Designing an antibody Fv against a VapC45 PIN-like domain

The target is a VapC45 PIN-like domain-containing protein from Sphaerotilaceae. The site spans a helix, the loop and strand that follow it, and a loop near the C-terminus.

Target sequence: MALNLKFLFDNNLSPHLAAGMAEFSKTDVRVAQVVHLRSRFAANTPDEIWLPALATEGGWSIISCDQFKKTTAERELVRRHGLCVFVLDKQWAGKPFWEMSANFVTWWPTILGVAELTSKAAYRVPYKRQGQKTLEQIRA

Starting heavy and light variable domains: VH: QVQLQESGPGLVKPSETLSLTCTVSGFSISGNSLHWVRQAPGKGLEWLGVILYDAFVLYNTPFTSRLTISVDTSKNQFSLKLSSVTAADTAVYYCARSLYSLLAHWGQGTLVTVSS VL: EIVLTQSPDFQSVTPKEKVTITCRASQSVSNHLHWYQQKPDQSPKLLIKHASQLLSGIPSRFSGSGSGTDFTLTINSLEAEDAATYYCQQFYEIPATFGQGTKLEIK

Predicted structure:
């Protein structure tokens, strides 16, 4: 059973992390794409354009920073569309690239497991993986 | 051949902890997402939660404070503990294996009665 | 949470009749709605995945249709062995939810 999971890293995250995860994901037949927002859309593309575009394609999950809590309009767009969103909490901010990237890799199996299971989800991802048994669901 | 089998006490006293084990065969518990679902007598099906193959658990919201799902990979088993039970927790309890979003393989179910 | 409402709750049917069961979701689930059959004293059995895709080994008299919020399970020419309770289920979002069930009995 081939699954066509696709992941998009938003503008607040490193395109280098996205490219690294894309390369690692070639070892997993469930993952079709891992991209950074700017490789797919122009930097100033409004959420109202790229969110529905991804929802129409289906199978997309978004990796984002704490920005998804900002406006009612942005939250409504995510809520209306069948997307998985994984929001890295504010404790990820300010970490050196290698430390943050190594820590993100430890979360990848969980992110992939949720994205495989369901089409629409919003979860906050804490920085430390150790000691965590569950994820905090974000209300739309 | 894929098989799941629930086991545990059929009677639990109110306020105590309901404890069940699902033994699986025909596949390794590692690399699979495994669920608990229950069905109160004469009622519909209620999803309780899932343990992902990395042992990470997602619970249905009403159960987050009372429910623990865990795995023992050496025994190819996963388990359910539900604390502070009441008569409302009387149900047939099923373990199930998902393929993507589908609950494709189910155990036979085990009735647990919560009664004095 | 997505609520699935089935109709009817119960139906007494004559063999060889066409039976239609509906499932309405409180929000769109796209085509991510699945149908299960549960015979008395048995666990549920997956019949149809993704609204309309019949699983291997399921008789062709079963079919499903719909997308978004409105879905239908159809049994063309009911057989006695089809007496069971039928559930729709979504896992489009967490938590997974089931319809309340539709019980079919033979007249």
């Amino acid at each position: 059973m081939a699954l066509n999971l696709k992941f998009l890293f938003d503008n607040n995250l490193s395109p280098h992390l996205a490219a690294g995860m894309a390369e690692f994901s070639k070892t997993d037949v469930r993952v079709a794409q891992v991209v950074h927002l700017r490789s797919r859309f122009a930097a100033n593309t409004p959420d109202e354009i790229w969110l529905p575009a991804l929802a129409t394609e289906g199978g997309w999950s978004i990796i984002s920073c704490d920005q998804f809590k900002k406006t009612t309009a942005e939250r409504e767009l995510v809520r209306r569309h069948g997307l998985c969103v994984f929001v890295l909490d504010k404790q990820w901010a300010g970490k050196p690239f290698w430390e943050m990237s190594a820590n993100f890799v430890t979360w990848w199996p969980t992110i992939l497991g949720v994205a495989e299971l369901t089409s629409k989800a919003a979860y906050r991802v804490p920085y430390k993986r150790q000691g965590q048994k569950t994820l905090e669901q974000i209300r739309a | 051949q894929v098989q799941l089998q629930e086991s545990g006490p059929g009677l639990v006293k109110p306020s105590e902890t309901l404890s069940l084990t699902c033994t699986v065969s025909g596949f390794s518990i590692s690399g699979n997402s495994l669920h608990w679902v229950r069905q109160a007598p004469g009622k519909g099906l209620e999803w309780l939660g899932v343990i992902l193959y990395d042992a990470f658990v997602l619970y249905n919201t009403p159960f987050t404070s009372r429910l623990t799902i865990s795995v023992d990979t050496s025994k190819n088993q996963f388990s359910l503990k539900l604390s502070s039970v009441t008569a409302a927790d009387t149900a047939v309890y099923y373990c199930a294996r998902s393929l993507y979003s589908l609950l494709a393989h189910w155990g036979q179910g085990t009735l647990v009665t919560v009664s004095s | 949470e997505i609520v699935l409402t089935q109709s009817p709750d119960f139906q007494s049917v004559t063999p060889k009749e066409k039976v239609t069961i509906t499932c309405r979701a409180s929000q769109s689930v796209s085509n991510h709605l699945h149908w299960y059959q549960q015979k008395p004293d048995q666990s549920p059995k997956l019949l149809i995945k993704h609204a309309s895709q019949l699983l291997s080994g399921i008789p062709s008299r079963f079919s499903g249709s719909g997308s978004g919020t409105d879905f239908t399970l159809t049994i063309n020419s009911l057989e006695a062995e089809d007496a069971a309770t039928y559930y729709c289920q979504q896992f489009y979002e967490i938590p997974a939810t089931f319809g309340q069930g539709t019980k079919l009995e033979i007249k």

Numbering runs sequentially along each chain, without an antibody numbering scheme. All structures and binding effects here are computed, not measured. Each variant is made from the working design, the best so far, and compared with it.

1. The edit is light Glu93→Asp. In CDR-L3, the glutamate forms a salt bridge with target Lys120 and a backbone hydrogen bond to target Thr118. The computed result is far weaker binding. No reliable binding pose emerges, perhaps because aspartate is too short to reach the lysine comfortably. Light Glu93 stays.

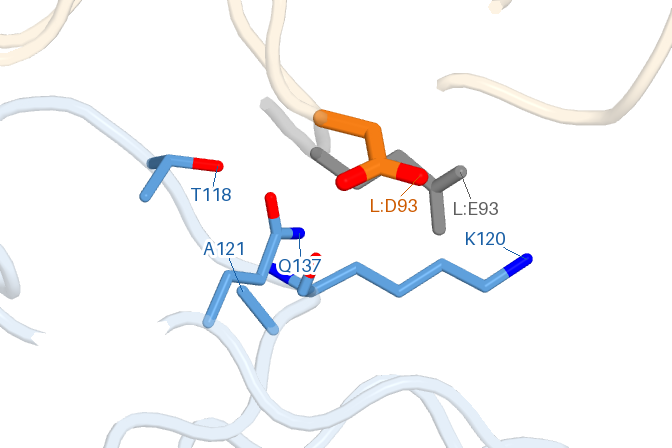
Light Glu93→Asp near target Thr118 and Lys120, with the old side chain gray, the new one orange and target residues blue. The close-ups each come from a single predicted structure, whose polar contacts are dashed; the discussion ignores those that don't recur across predictions.

2. This variant combines heavy Tyr100→Gly and light Ile94→Met. The CDR-H3 tyrosine touches target Met1, Leu3 and Glu116; the isoleucine touches target Thr118 and Tyr123. The edits are predicted to render the binder more potent, and both enter the working design. The glycine only grazes the target, while the methionine lies against target Leu117 and Thr118. Less bulk beside the helix or a more flexible hydrophobic side chain could explain the gain.

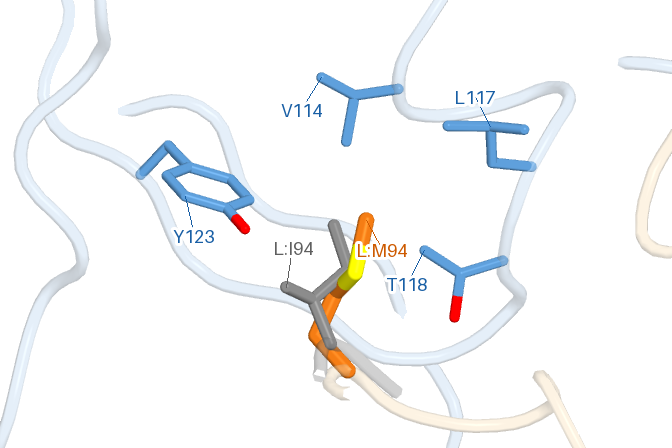
Light Ile94→Met near target Leu117, Thr118 and Tyr123.

3. Heavy Phe56→Arg accompanies light Met94→Ile. The CDR-H2 phenylalanine sits among target Trp107, Thr110, Arg129 and Gln132 through Leu135; the methionine touches target Leu117 and Thr118. Grafting the pair onto the working design greatly loosens its predicted grip, so both are dropped. The complex cannot be modelled confidently. Arginine may be repelled by target Arg129 and Lys133, though its effect is not isolated.

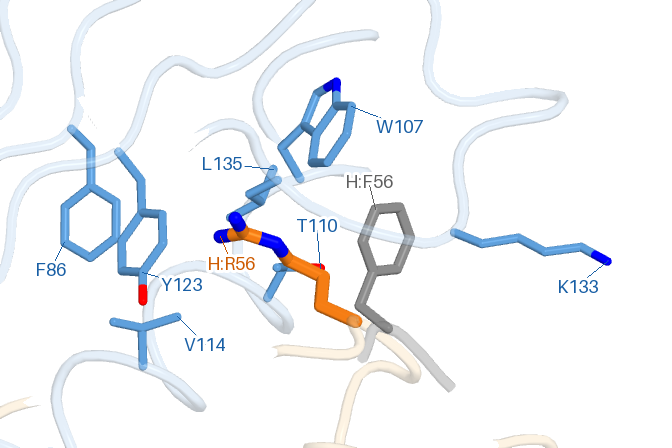
Heavy Phe56→Arg, laid onto the earlier design's pose, near target Trp107, Lys133 and Leu135.

4. The edits are heavy Leu52→Val and heavy Gly100→Ala. The CDR-H2 leucine rests on target Thr110, Gly113 and Leu117; the glycine grazes target Glu116 and Leu117. Relative to the working design, this variant is expected to bind worse, and is set aside. Neither new residue makes firm contact, and heavy Asp54 loses its hydrogen bonds to target Thr110. Valine may be too short to reach the helix.

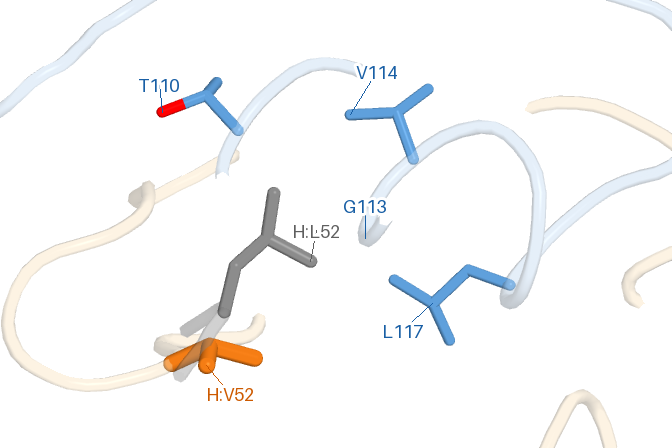
Heavy Leu52→Val near target Thr110, Gly113 and Leu117.

5. Heavy Val50→Gly is paired with heavy Asp54→Met, both in CDR-H2. The valine touches target Leu117; the aspartate hydrogen-bonds to target Thr110 and forms a salt bridge with target Arg129. With these edits, the binder is predicted to hold the target far less firmly, and neither is kept. No dependable pose remains. Lost hydrophobic packing, lost polar pairing or both could be responsible.

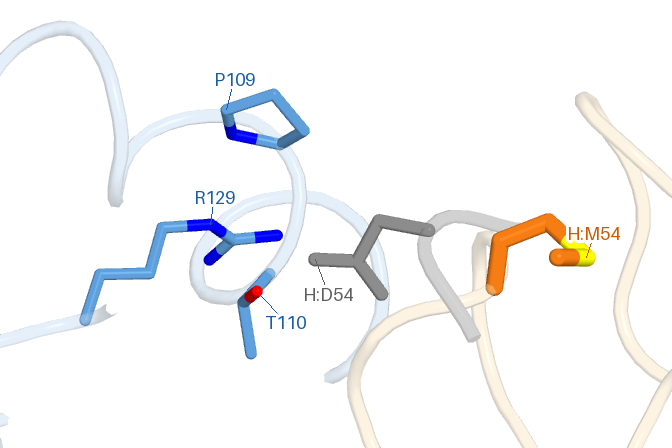
Heavy Asp54→Met, laid onto the earlier design's pose, near target Pro109, Thr110 and Arg129.

6. Heavy Phe56→Ile replaces the ring lying between target Trp107, Thr110 and the C-terminal loop. Predicted binding is better than that of the working design, and the edit is adopted. Isoleucine still touches target Thr110, Arg129 and Gln132 through Thr134, but no longer Trp107 or Leu135. Those losses do not explain the gain; a smaller hydrophobic group may simply fit more easily.

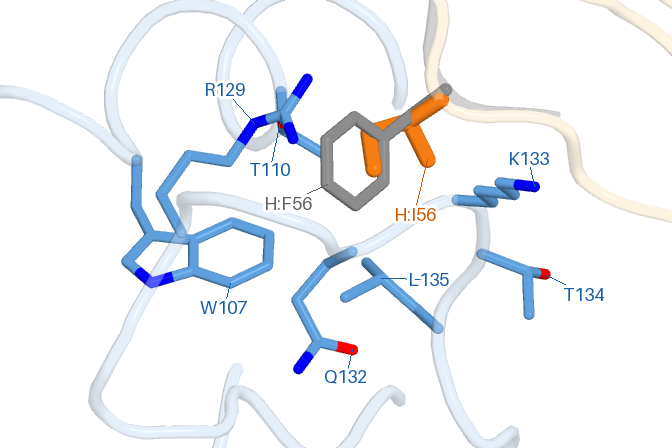
Heavy Phe56→Ile near target Trp107, Thr110, Arg129 and Lys133.

7. This variant carries heavy Tyr53→Asn and heavy Asp54→Trp. The tyrosine hydrogen-bonds to target Arg30 and Gly113, the aspartate to target Thr110 and Arg129. The computation gives weaker binding, and the pair is discarded. Asparagine makes no lasting contact, while tryptophan retains target Pro109 and Arg129 but loses Thr110. The missing hydrogen bonds to the helix are a plausible cause.

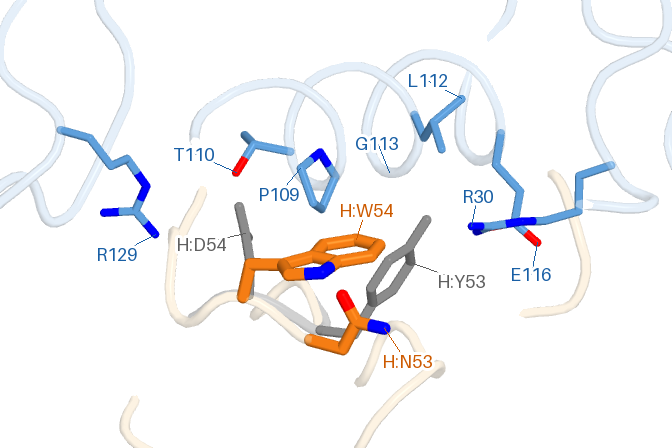
Heavy Tyr53→Asn and Asp54→Trp near target Arg30, Pro109, Thr110 and Arg129.

8. The edits are heavy Ala55→Asp and heavy Ser101→Trp. The alanine brushes target Lys133, and the CDR-H3 serine brushes target Glu116 and Leu117. Together they render the modelled binder far less potent, and neither is retained. Its placement becomes uncertain. Tryptophan may crowd the helix, or aspartate may disturb CDR-H2.

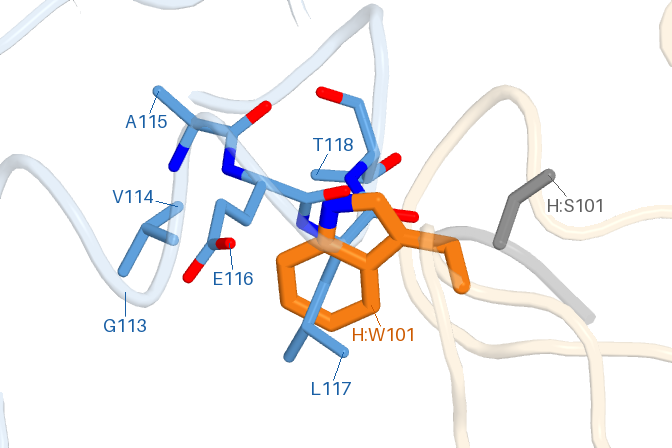
Heavy Ser101→Trp, laid onto the earlier design's pose, near target Glu116 and Leu117.

9. Heavy Val50→Asn changes a side chain that rests against target Leu117. Adding it to the working design sharply loosens the predicted grip, so valine stays. No trustworthy pose results, possibly because a polar amide is costly to bury against leucine.

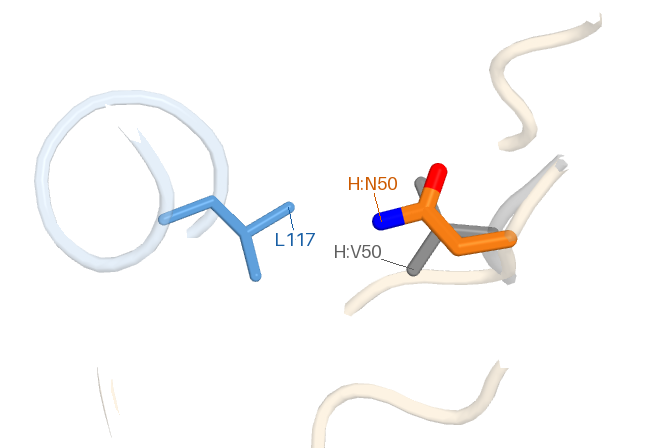
Heavy Val50→Asn, laid onto the earlier design's pose, near target Leu117.

10. Heavy Ser33→His comes with heavy Val57→Ala. The CDR-H1 serine skims target Leu117; the valine's backbone hydrogen-bonds to target Lys133 and Thr134. Relative to the working design, the variant is predicted to bind better, and both edits are carried forward. Histidine lies against target Gly113, Glu116 and Leu117 and hydrogen-bonds to the glutamate, while alanine preserves the backbone bonds. Fuller coverage of the helix may help, although neither edit is tested alone.

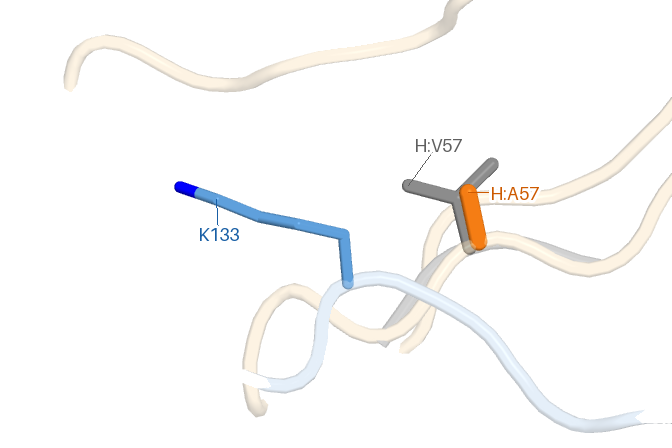
Heavy Val57→Ala near target Lys133.

11. Heavy Ser98→Arg alters a CDR-H3 residue in glancing contact with target Leu117. With arginine, the binder is expected to hold the target much less firmly, so serine remains. The modelling yields no convincing pose. A long, charged side chain probably lacks room beside this leucine.

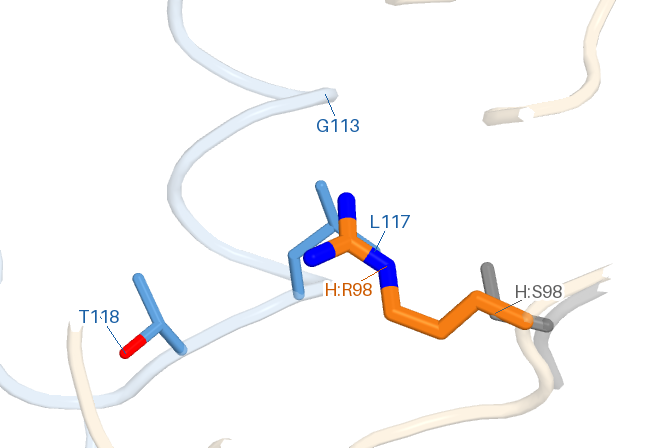
Heavy Ser98→Arg, laid onto the earlier design's pose, near target Gly113, Leu117 and Thr118.

12. Heavy Leu99→Ile changes a CDR-H3 residue with no consistent target contact. Computed binding is on par with that of the working design, which keeps leucine. Isoleucine also makes no consistent contact, which probably explains the indifference, although heavy His35 now touches target Leu117.

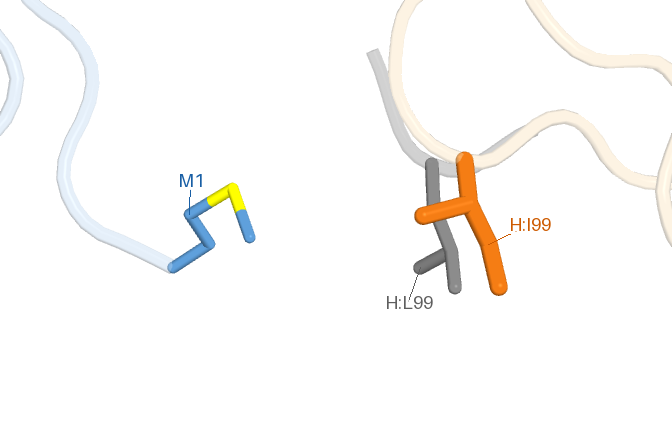
Heavy Leu99→Ile with target Met1.

13. The edits are heavy Val50→Ile and heavy Tyr59→Ala. The valine touches target Leu117, and the CDR-H2 tyrosine just reaches target Thr134. Far weaker binding is computed, and both are dropped. Isoleucine still touches the leucine, and alanine has no stable contact. These small changes at the interface do not explain so large a loss.

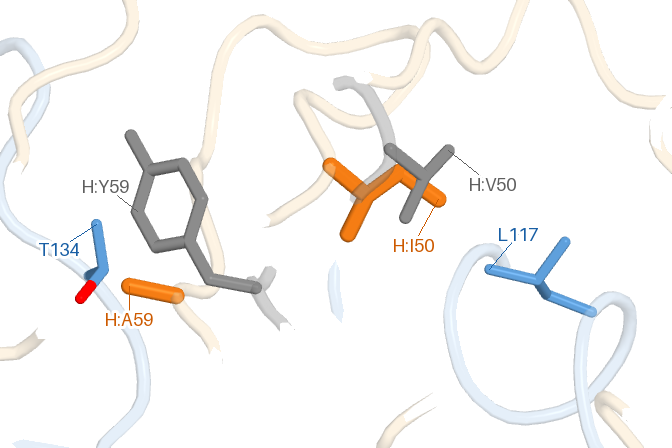
Heavy Val50→Ile and Tyr59→Ala with target Leu117 and Thr134.

14. Light Gln53→Thr accompanies light Phe91→Gly. The CDR-L2 glutamine has no regular target contact; the phenylalanine touches target Leu117 and Thr118, with a backbone hydrogen bond to the latter. The edits leave the modelled binder about as potent as before, and are not adopted. Threonine has no regular contact either, and glycine only brushes the target. New contacts, light His32 with target Ser119 and light Tyr92 with target Lys120, may compensate.

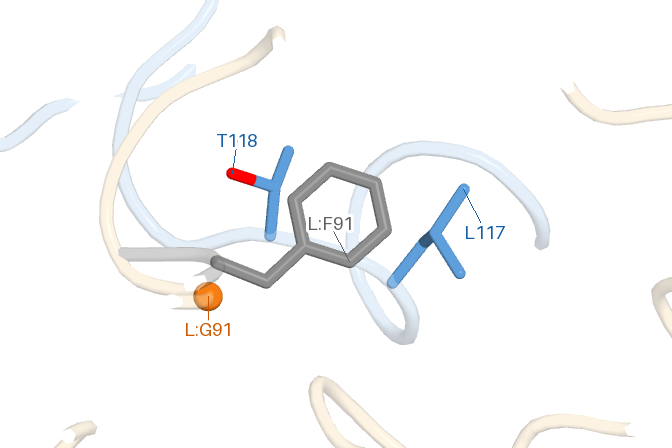
Light Phe91→Gly near target Leu117 and Thr118.

The best design is variant 10, predicted to bind far better than the start. It carries heavy Ser33→His, Phe56→Ile, Val57→Ala and Tyr100→Gly, with light Ile94→Met.

Final sequence: VH: QVQLQESGPGLVKPSETLSLTCTVSGFSISGNHLHWVRQAPGKGLEWLGVILYDAIALYNTPFTSRLTISVDTSKNQFSLKLSSVTAADTAVYYCARSLGSLLAHWGQGTLVTVSS VL: EIVLTQSPDFQSVTPKEKVTITCRASQSVSNHLHWYQQKPDQSPKLLIKHASQLLSGIPSRFSGSGSGTDFTLTINSLEAEDAATYYCQQFYEMPATFGQGTKLEIK

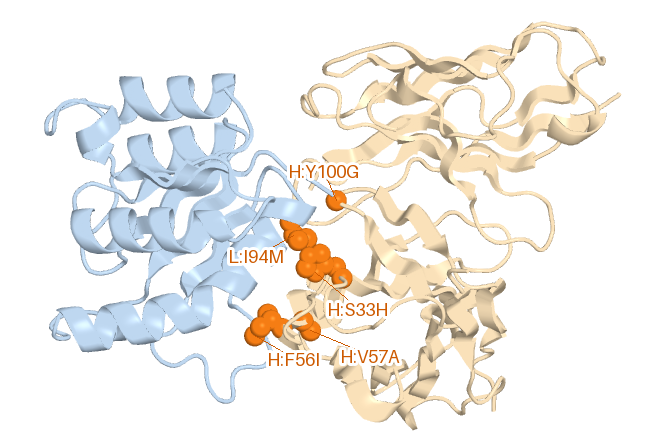
The final complex, with the target pale blue, the binder pale orange and side chains that differ from the start as orange spheres.

Along the target helix, the predictions favor hydrophobic heavy Val50 against target Leu117 and heavy Leu52 against target Gly113. Around these they favor hydrogen-bonding side chains: heavy His33 for target Glu116, heavy Tyr53 for target Arg30 and the helix backbone, and acidic heavy Asp54 for target Thr110 and Arg129.

At the target's C-terminal loop, they favor isoleucine over phenylalanine at heavy 56, while alanine suffices for the backbone bonds at heavy 57. Light Phe91 through Met94 meet target Thr118 through Lys120 with backbone hydrogen bonds, and glutamate is strongly favored over aspartate at light 93, opposite the lysine.

The predictions disfavor polar asparagine at heavy 50 and arginine at heavy 98. Paired edits also suggest, less certainly, keeping heavy 100 and 101 small, retaining heavy Tyr59 and avoiding arginine at heavy 56.